Client: Which residue stands out at this site?

Consultant: A phenylalanine, the second of an adjacent pair in one of the target's helices. The target is a nucleotidyltransferase domain-containing protein from Bacillota, and the binder is a nanobody.

Client: The target sequence is MIYTIEQIKDKCRKVFDKQNFIKEAYLFGSYARGEATEKSDIDFMIVLNRTVGLEFFGLYHFLQEEFGKNVDVISEKEAYEIMPKSIEKDKVKVY

The starting nanobody is QVQLVETGGGLVQAGGSLRLSCAASGRTFSDYYMAWFRQAPGTEREFVALIDGDGGTLYADSVKGRFVISRDNDKNMAYLQMNSLKSEDTAIYYCGAVEANRGTLKGPNFGIDYWGQGTQVTVSS

Here is the predicted structure of the unmutated complex.
């Protein structure tokens, strides 16, 4: 299944609105570039408003349940440490 | 390197209880979050519960209120107390370990670094 960006925004809002640590969220990877296939993971970059630990694992779990497919979740800090130019080029705000 | 061995599975009637144990060997146990997953025939491996190094817990909605994850860092053990068992809890239960300082989660199974071989739990009606 390939979700549209609008479907992703609607579905991720159901998850993110229940969390108190999410400031913003972005897509990156194939979904952000409009190149997603049926096998593509949905790649999220999360902008946190506080330090989290276990809640980050919870977010990952809840997103996978909501979308019924694999997701990848990375914090904004780590995303910019690993792939700053790719994130700036490709990111698409969804929350 | 961490090795994990699950015990405590078996046959139990619906409404009954079982306690699963996971013995960990190798590196410092307290550096890992410990998890239980399960897999029924014909399905993908499903998250059940996770416990951090300090005793904080996370549960799947399907088991919340019935299952209790715990750990004993002195004995390098993790446990899953399963109460009010239902037939849909029938599965192979796997213990997993993931490094506590992860800020990136990828893949279908929380990016778990190490898995046990699993123990069968069968809940009869």
């Amino acid at each position: 299944m390939i979700y549209t960006i609008e479907q992703i925004k609607d579905k991720c809002r159901k998850v993110f609105d229940k969390q108190n640590f999410i400031k913003e969220a972005y897509l990156f990877g194939s979904y952000a570039r409009g190149e997603a296939t049926e096998k593509s993971d949905i790649d999220f970059m999360i902008v946190l408003n506080r330090t989290v630990g276990l809640e980050f694992f919870g977010l990952y779990h809840f997103l996978q349940e909501e979308f019924g497919k694999n997701v990848d979740v990375i914090s904004e800090k780590e995303a910019y440490e690993i792939m700053p130019k790719s994130i700036e080029k490709d990111k698409v705000k969804v929350y | 390197q961490v090795q994990l061995v699950e015990t405590g599975g078996g046959l139990v009637q619906a409404g009954g209880s079982l306690r699963l144990s996971c013995a960990a060997s190798g590196r410092t146990f307290s550096d890992y979050y410990m998890a239980w997953f399960r897999q029924a025939p014909g399905t993908e491996r499903e998250f059940v519960a996770l416990i951090d190094g300090d005793g904080g817990t996370l549960y799947a909605d399907s088991v919340k209120g019935r299952f209790v994850i715990s750990r004993d860092n002195d004995k390098n053990m993790a446990y899953l107390q399963m109460n009010s068992l239902k037939s849909e809890d029938t599965a192979i239960y796997y213990c997993g370990a993931v490094e506590a300082n992860r800020g990136t989660l990828k893949g279908p199974n929380f990016g778990i670094d190490y898995w046990g071989q699993g123990t069968q739990v069968t809940v009869s009606s």

Consultant: So that phenylalanine is the target's F57, numbering each chain sequentially rather than by an antibody scheme. All structures and binding outcomes here are predictions, with no experiment behind them. Mutations are always in the nanobody, and each candidate is compared with the parent, the best design so far.

Client: What do T104V and F110W do together in CDR3?

Consultant: The starting design has no reliable pose, so neither old residue has known contacts. The pair is predicted to be advantageous and becomes the parent. V104 rests against target I74 and E78, and W110 against target F57, Y60 and H61. Extra nonpolar surface probably helps, though neither mutation can take sole credit.

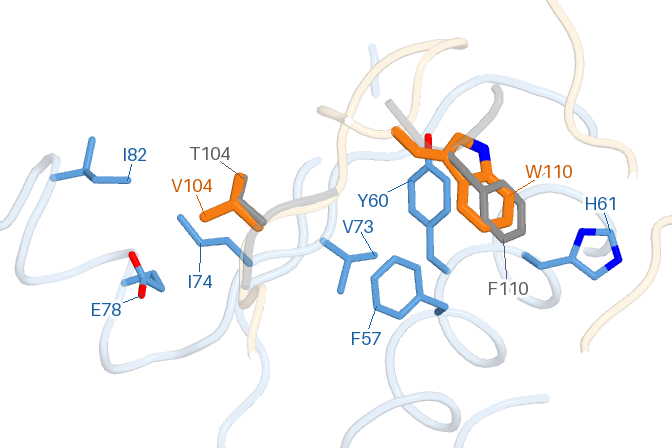
T104V and F110W near target F57, Y60, H61, I74 and E78, with old side chains gray, new ones orange and target residues blue. Here and below, any dashes link polar atoms that lie close in one sampled model; some don't hold up in repeat predictions, and the text doesn't count them.

Client: And Y33D in CDR1?

Consultant: The tyrosine lies against target G53, L54 and F57 and hydrogen-bonds to the L54 backbone. Aspartate is predicted to be severely damaging. No reliable pose remains, probably because a small charged group cannot replace a ring on this greasy patch.

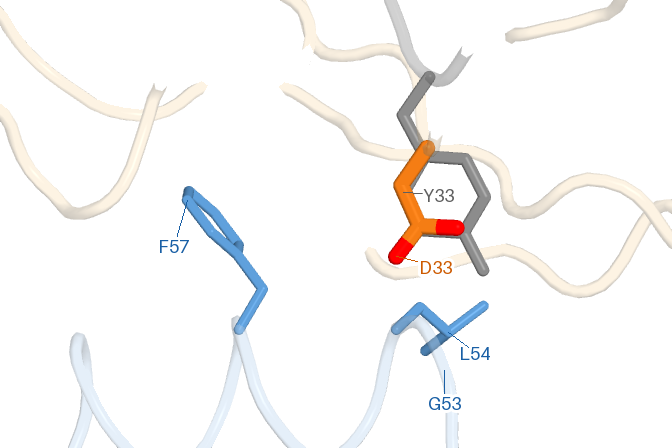
Y33D beside target G53, L54 and F57.

Client: What about R102E in CDR3?

Consultant: The arginine only grazes target F56 and F57. Reversing its charge is predicted to be damaging. The pose becomes uncertain, which such slight contacts do not explain.

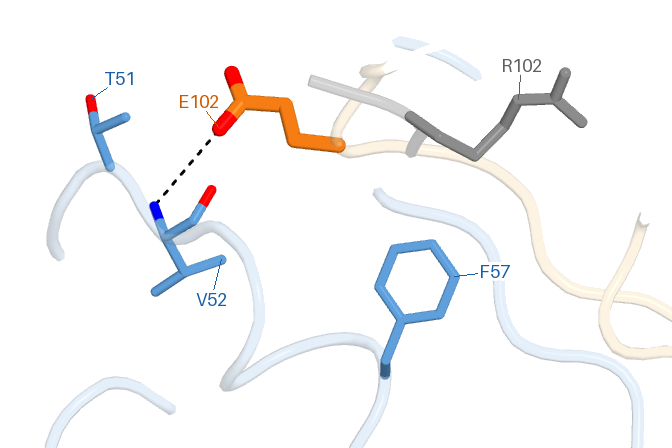
R102E with target T51, V52 and F57.

Client: How does Y33F fare?

Consultant: It removes the hydroxyl from the tyrosine that covers target G53, L54 and F57 and bonds to the L54 backbone. The prediction is advantageous, so it is carried forward. Phenylalanine keeps all three packing partners without the hydrogen bond, suggesting that the ring is what matters.

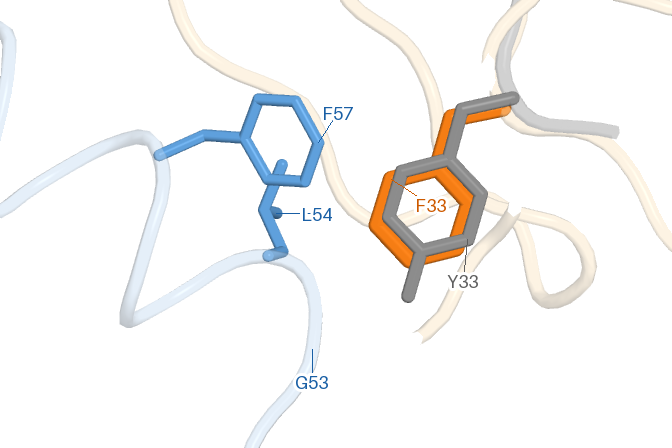
Y33F against target G53, L54 and F57.

Client: What happens with D52S in CDR2?

Consultant: The aspartate leans on target L54. Serine is predicted to be damaging here. It makes no lasting target contact, perhaps being too short to reach.

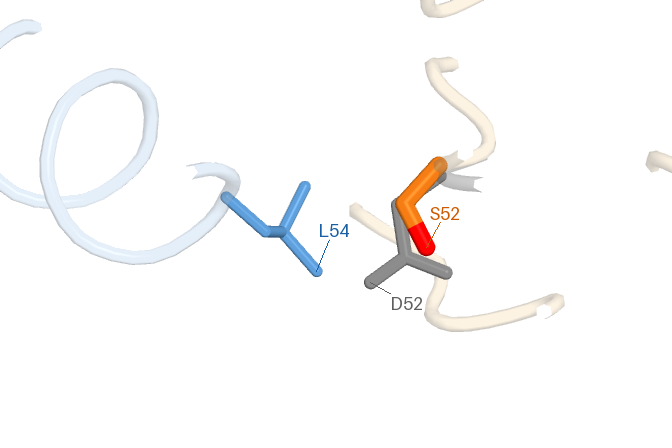
D52S near target L54.

Client: And W110P?

Consultant: The tryptophan spans target F57, Y60 and H61. This candidate is predicted to be heavily damaging, with no dependable pose. Proline presumably cannot cover what the broad double ring does, and it constrains the backbone.

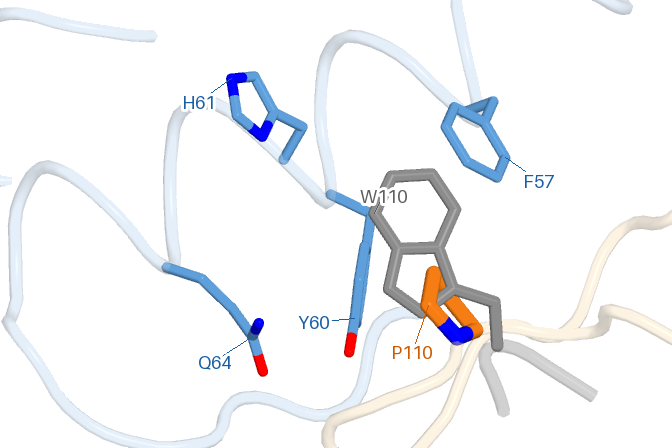
W110P with target F57, Y60, H61 and Q64.

Client: Suppose F33W comes with G107N in CDR3?

Consultant: The phenylalanine sits on target G53, L54 and F57, while the glycine's backbone hydrogen-bonds to target Y60. Together they are predicted to be very damaging, and no convincing pose emerges. Both add bulk, so crowding is plausible, but this candidate cannot separate them.

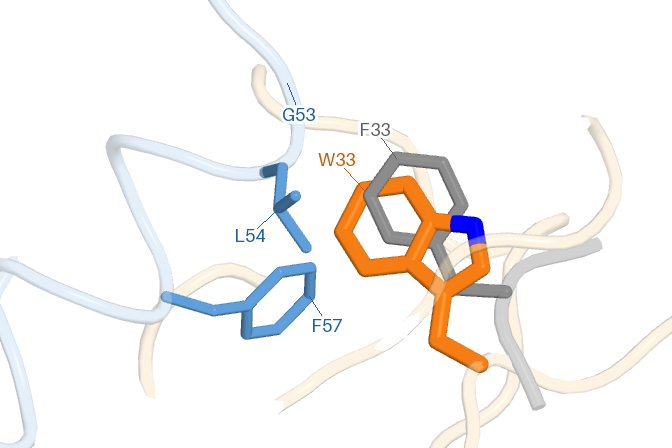
F33W beside target G53, L54 and F57.

Client: What does L105P do in CDR3?

Consultant: The leucine nestles against target F56, F57 and Y60, and its backbone hydrogen-bonds to that of V73 in a target strand. Proline is predicted to be severely damaging. The pose is lost, probably because proline has the wrong shape for that aromatic cluster and lacks a backbone NH for strand pairing.

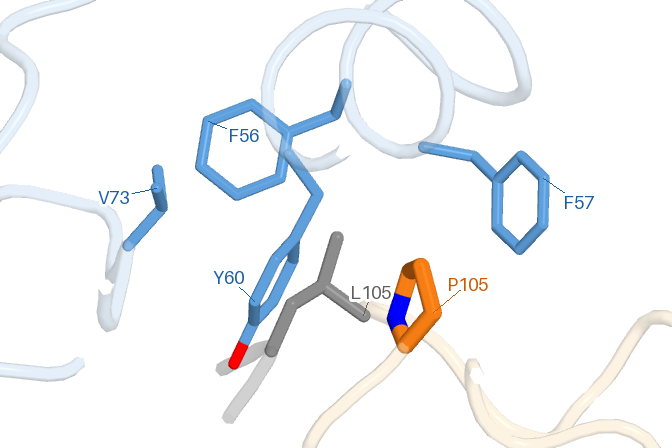
L105P with target F56, F57, Y60 and V73.

Client: And G103T, in the same loop?

Consultant: The glycine makes a backbone-to-backbone hydrogen bond with target S75. Threonine is predicted to be advantageous and joins the parent. It keeps that bond, adds another to S75, and packs against S75 and target F56. A small branched side chain with a hydroxyl seems to suit this partly polar spot.

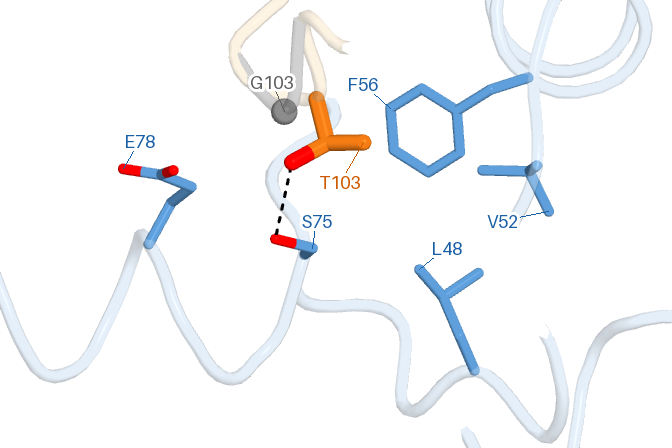
G103T near target V52, F56, S75 and E78.

Client: How about L105W with G107S?

Consultant: The leucine contacts target F56, F57, Y60 and the V73 backbone, and the glycine bonds to target Y60. In the predictions the pair is strongly damaging, leaving no trustworthy pose. Either larger side chain might push the loop off the target.

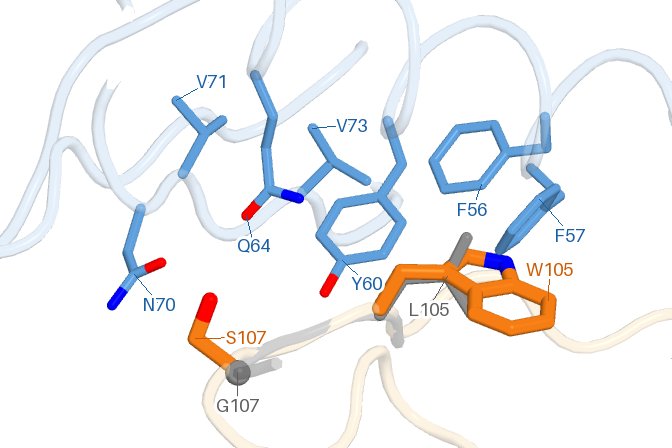
L105W and G107S among target F56, F57, Y60, Q64 and V73.

Client: And T57Y in CDR2 with L105Q?

Consultant: The threonine just brushes target L54, while the leucine has its three aromatic partners and its bond to target V73. This combination is predicted to be highly damaging, again without a settled pose. A polar amide among aromatic rings is a plausible cause, but the tyrosine may contribute.

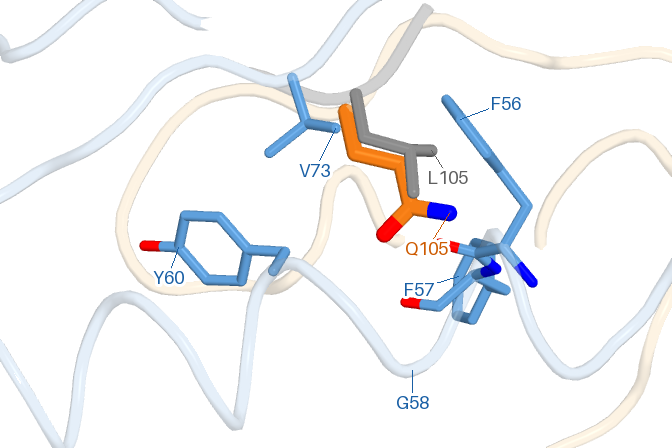
L105Q with target F56, F57, Y60 and V73.

Client: What does W110Y give?

Consultant: It replaces the tryptophan lying across target F57, Y60 and H61. The swap is predicted to be severely damaging. Tyrosine still packs against F57 and Y60 but hydrogen-bonds to H61 instead of packing on it, and the nanobody's G107 gains a backbone bond to target D72. Those bonds apparently cannot replace the larger ring's coverage.

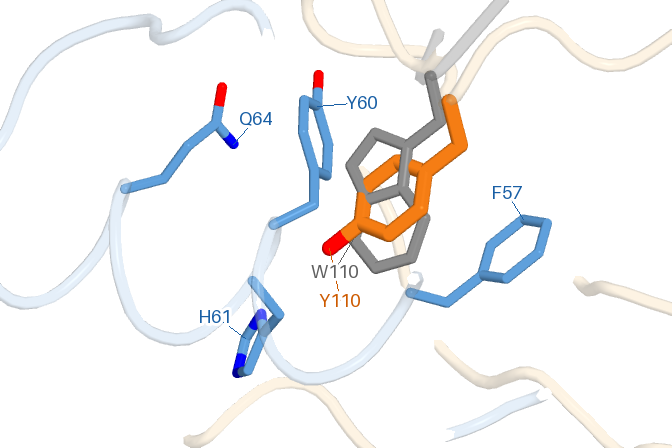
W110Y beside target F57, Y60, H61 and Q64.

Client: And D54E in CDR2?

Consultant: This aspartate has no consistent contact with the target. Glutamate is predicted to be tolerated, with essentially no change, and the parent stays. It makes no steady contact either, so the extra length probably goes unnoticed.

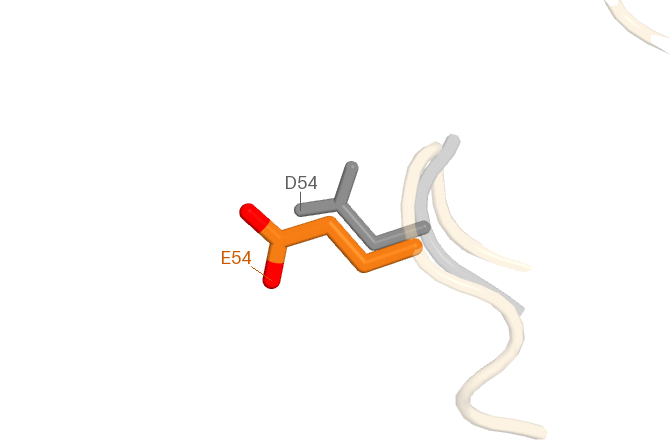
D54E, with no target residue close enough to draw.

Client: What about G107N alone?

Consultant: The glycine offers just its backbone bond to target Y60. Asparagine is predicted to be damaging. It keeps that bond, adds hydrogen bonds to target Y60, Q64 and the V71 backbone, and touches target N70. However, the nanobody's W110 loses target F57 while its R102 settles against it. The new bonds may come at the price of shifting the loop.

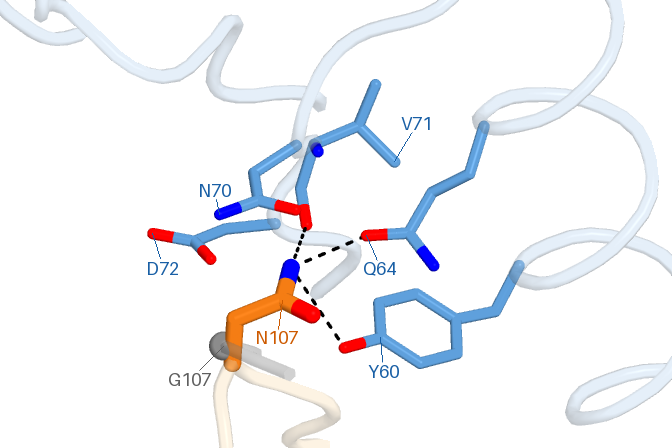
G107N with target Y60, Q64, N70 and V71.

Client: How does K106D fare in CDR3?

Consultant: The lysine lies against target D72. An aspartate there is predicted to be very damaging. It still touches D72, putting two negative charges together, and the nanobody's D52 and L58 lose target L54 and F57 respectively. Repulsion probably unsettles the wider interface.

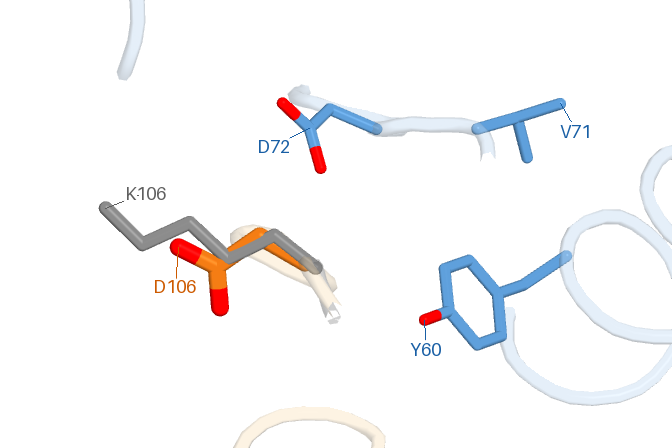
K106D near target Y60, V71 and D72.

Client: And L50F in CDR2 with A100L in CDR3?

Consultant: The leucine packs against target L54 and F57, and the alanine skims target V52, G53 and F57. Enlarging both is predicted to be heavily damaging. No reliable pose survives, perhaps through overfilling around F57, though either mutation could be responsible.

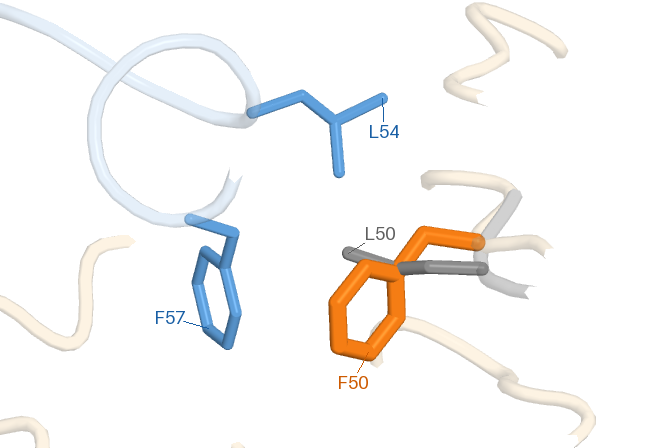
L50F beside target L54 and F57.

Client: What about E99D in CDR3?

Consultant: The glutamate makes only glancing contact with target F57. Shortening it is predicted to be damaging. Aspartate grazes F57 too, so the contacts leave this unexplained.

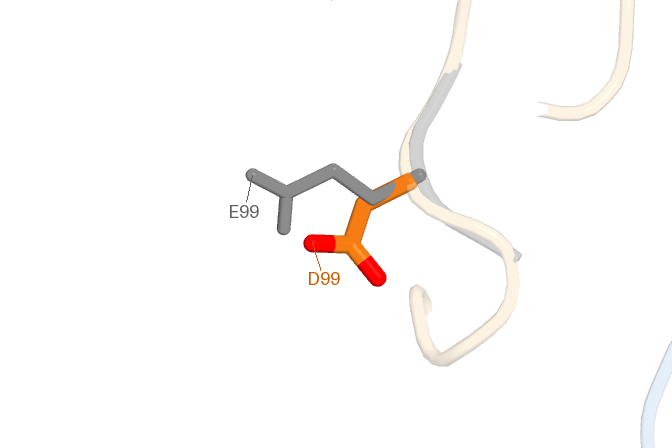
E99D, with no target residue within drawing range.

Client: And K106R?

Consultant: The lysine rests on target D72. Arginine is predicted to be advantageous, and this candidate becomes the parent. It keeps the packing and adds a salt bridge to D72, probably because its broad guanidinium group meets the carboxylate more readily.

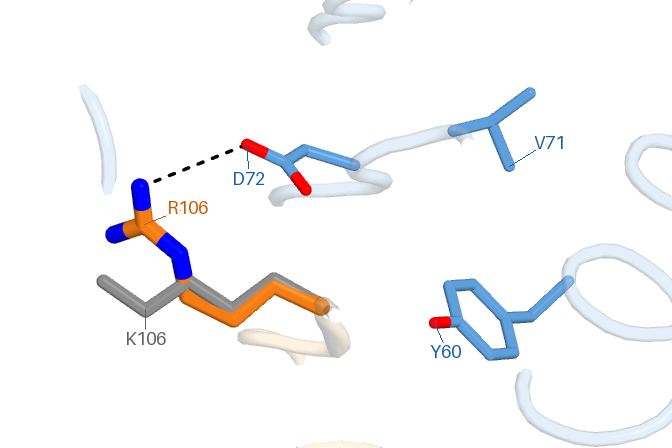
K106R with target Y60, V71 and D72.

Client: What does L105F do?

Consultant: The leucine sits among target F56, F57 and Y60, with its backbone paired to target V73. Phenylalanine is predicted to be severely damaging. It retains those contacts, and the nanobody's F47, R106 and W110 gain target F57, I74 and Q64 respectively. But the nanobody's F33 loses target F57, and its L58 loses target G58 and H61. The bigger ring seems to shift how the whole binder sits.

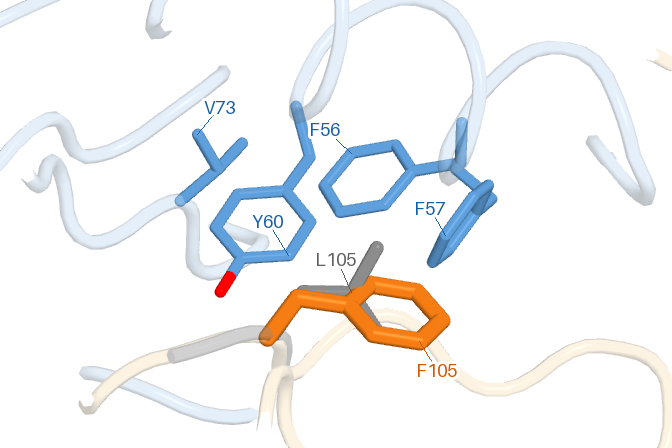
L105F among target F56, F57, Y60 and V73.

Client: Which design is best overall?

Consultant: The one carrying Y33F, G103T, T104V, K106R and F110W. It is predicted to be far better than the start, with a confidently modelled interface.

Its sequence is QVQLVETGGGLVQAGGSLRLSCAASGRTFSDYFMAWFRQAPGTEREFVALIDGDGGTLYADSVKGRFVISRDNDKNMAYLQMNSLKSEDTAIYYCGAVEANRTVLRGPNWGIDYWGQGTQVTVSS

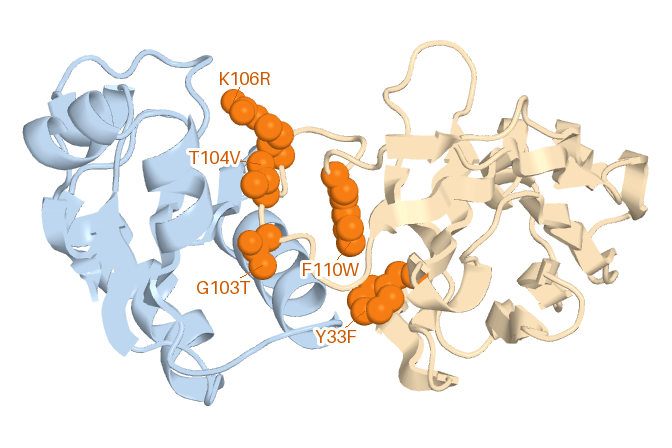
The whole final complex, with the target pale blue, the binder pale orange and side chains that differ from the start as orange spheres.

Client: So what does this target want from a binder?

Consultant: The predictions favor nonpolar cover around target L54 and F57, supplied by the nanobody's F33, L50, L58 and V98, with its D52 also touching L54. They favor tryptophan at binder position 110 across target F57, Y60 and H61, and leucine at 105 in the aromatic cluster. Along the target's strand, they favor backbone pairing with V73 and S75, threonine at binder position 103, arginine at 106 facing target D72, and glycine at 107. Valine at 104 sits on target I74, though it is never tested alone.

They disfavor aspartate at binder positions 33 and 106, proline at 105 and 110, a bigger ring-bearing residue at 105 and a smaller ring at 110. The nanobody's D52, E99 and R102 also fare better unchanged. Extra hydrogen bonds are not predicted to pay when they disturb the packing on the target's aromatic helix.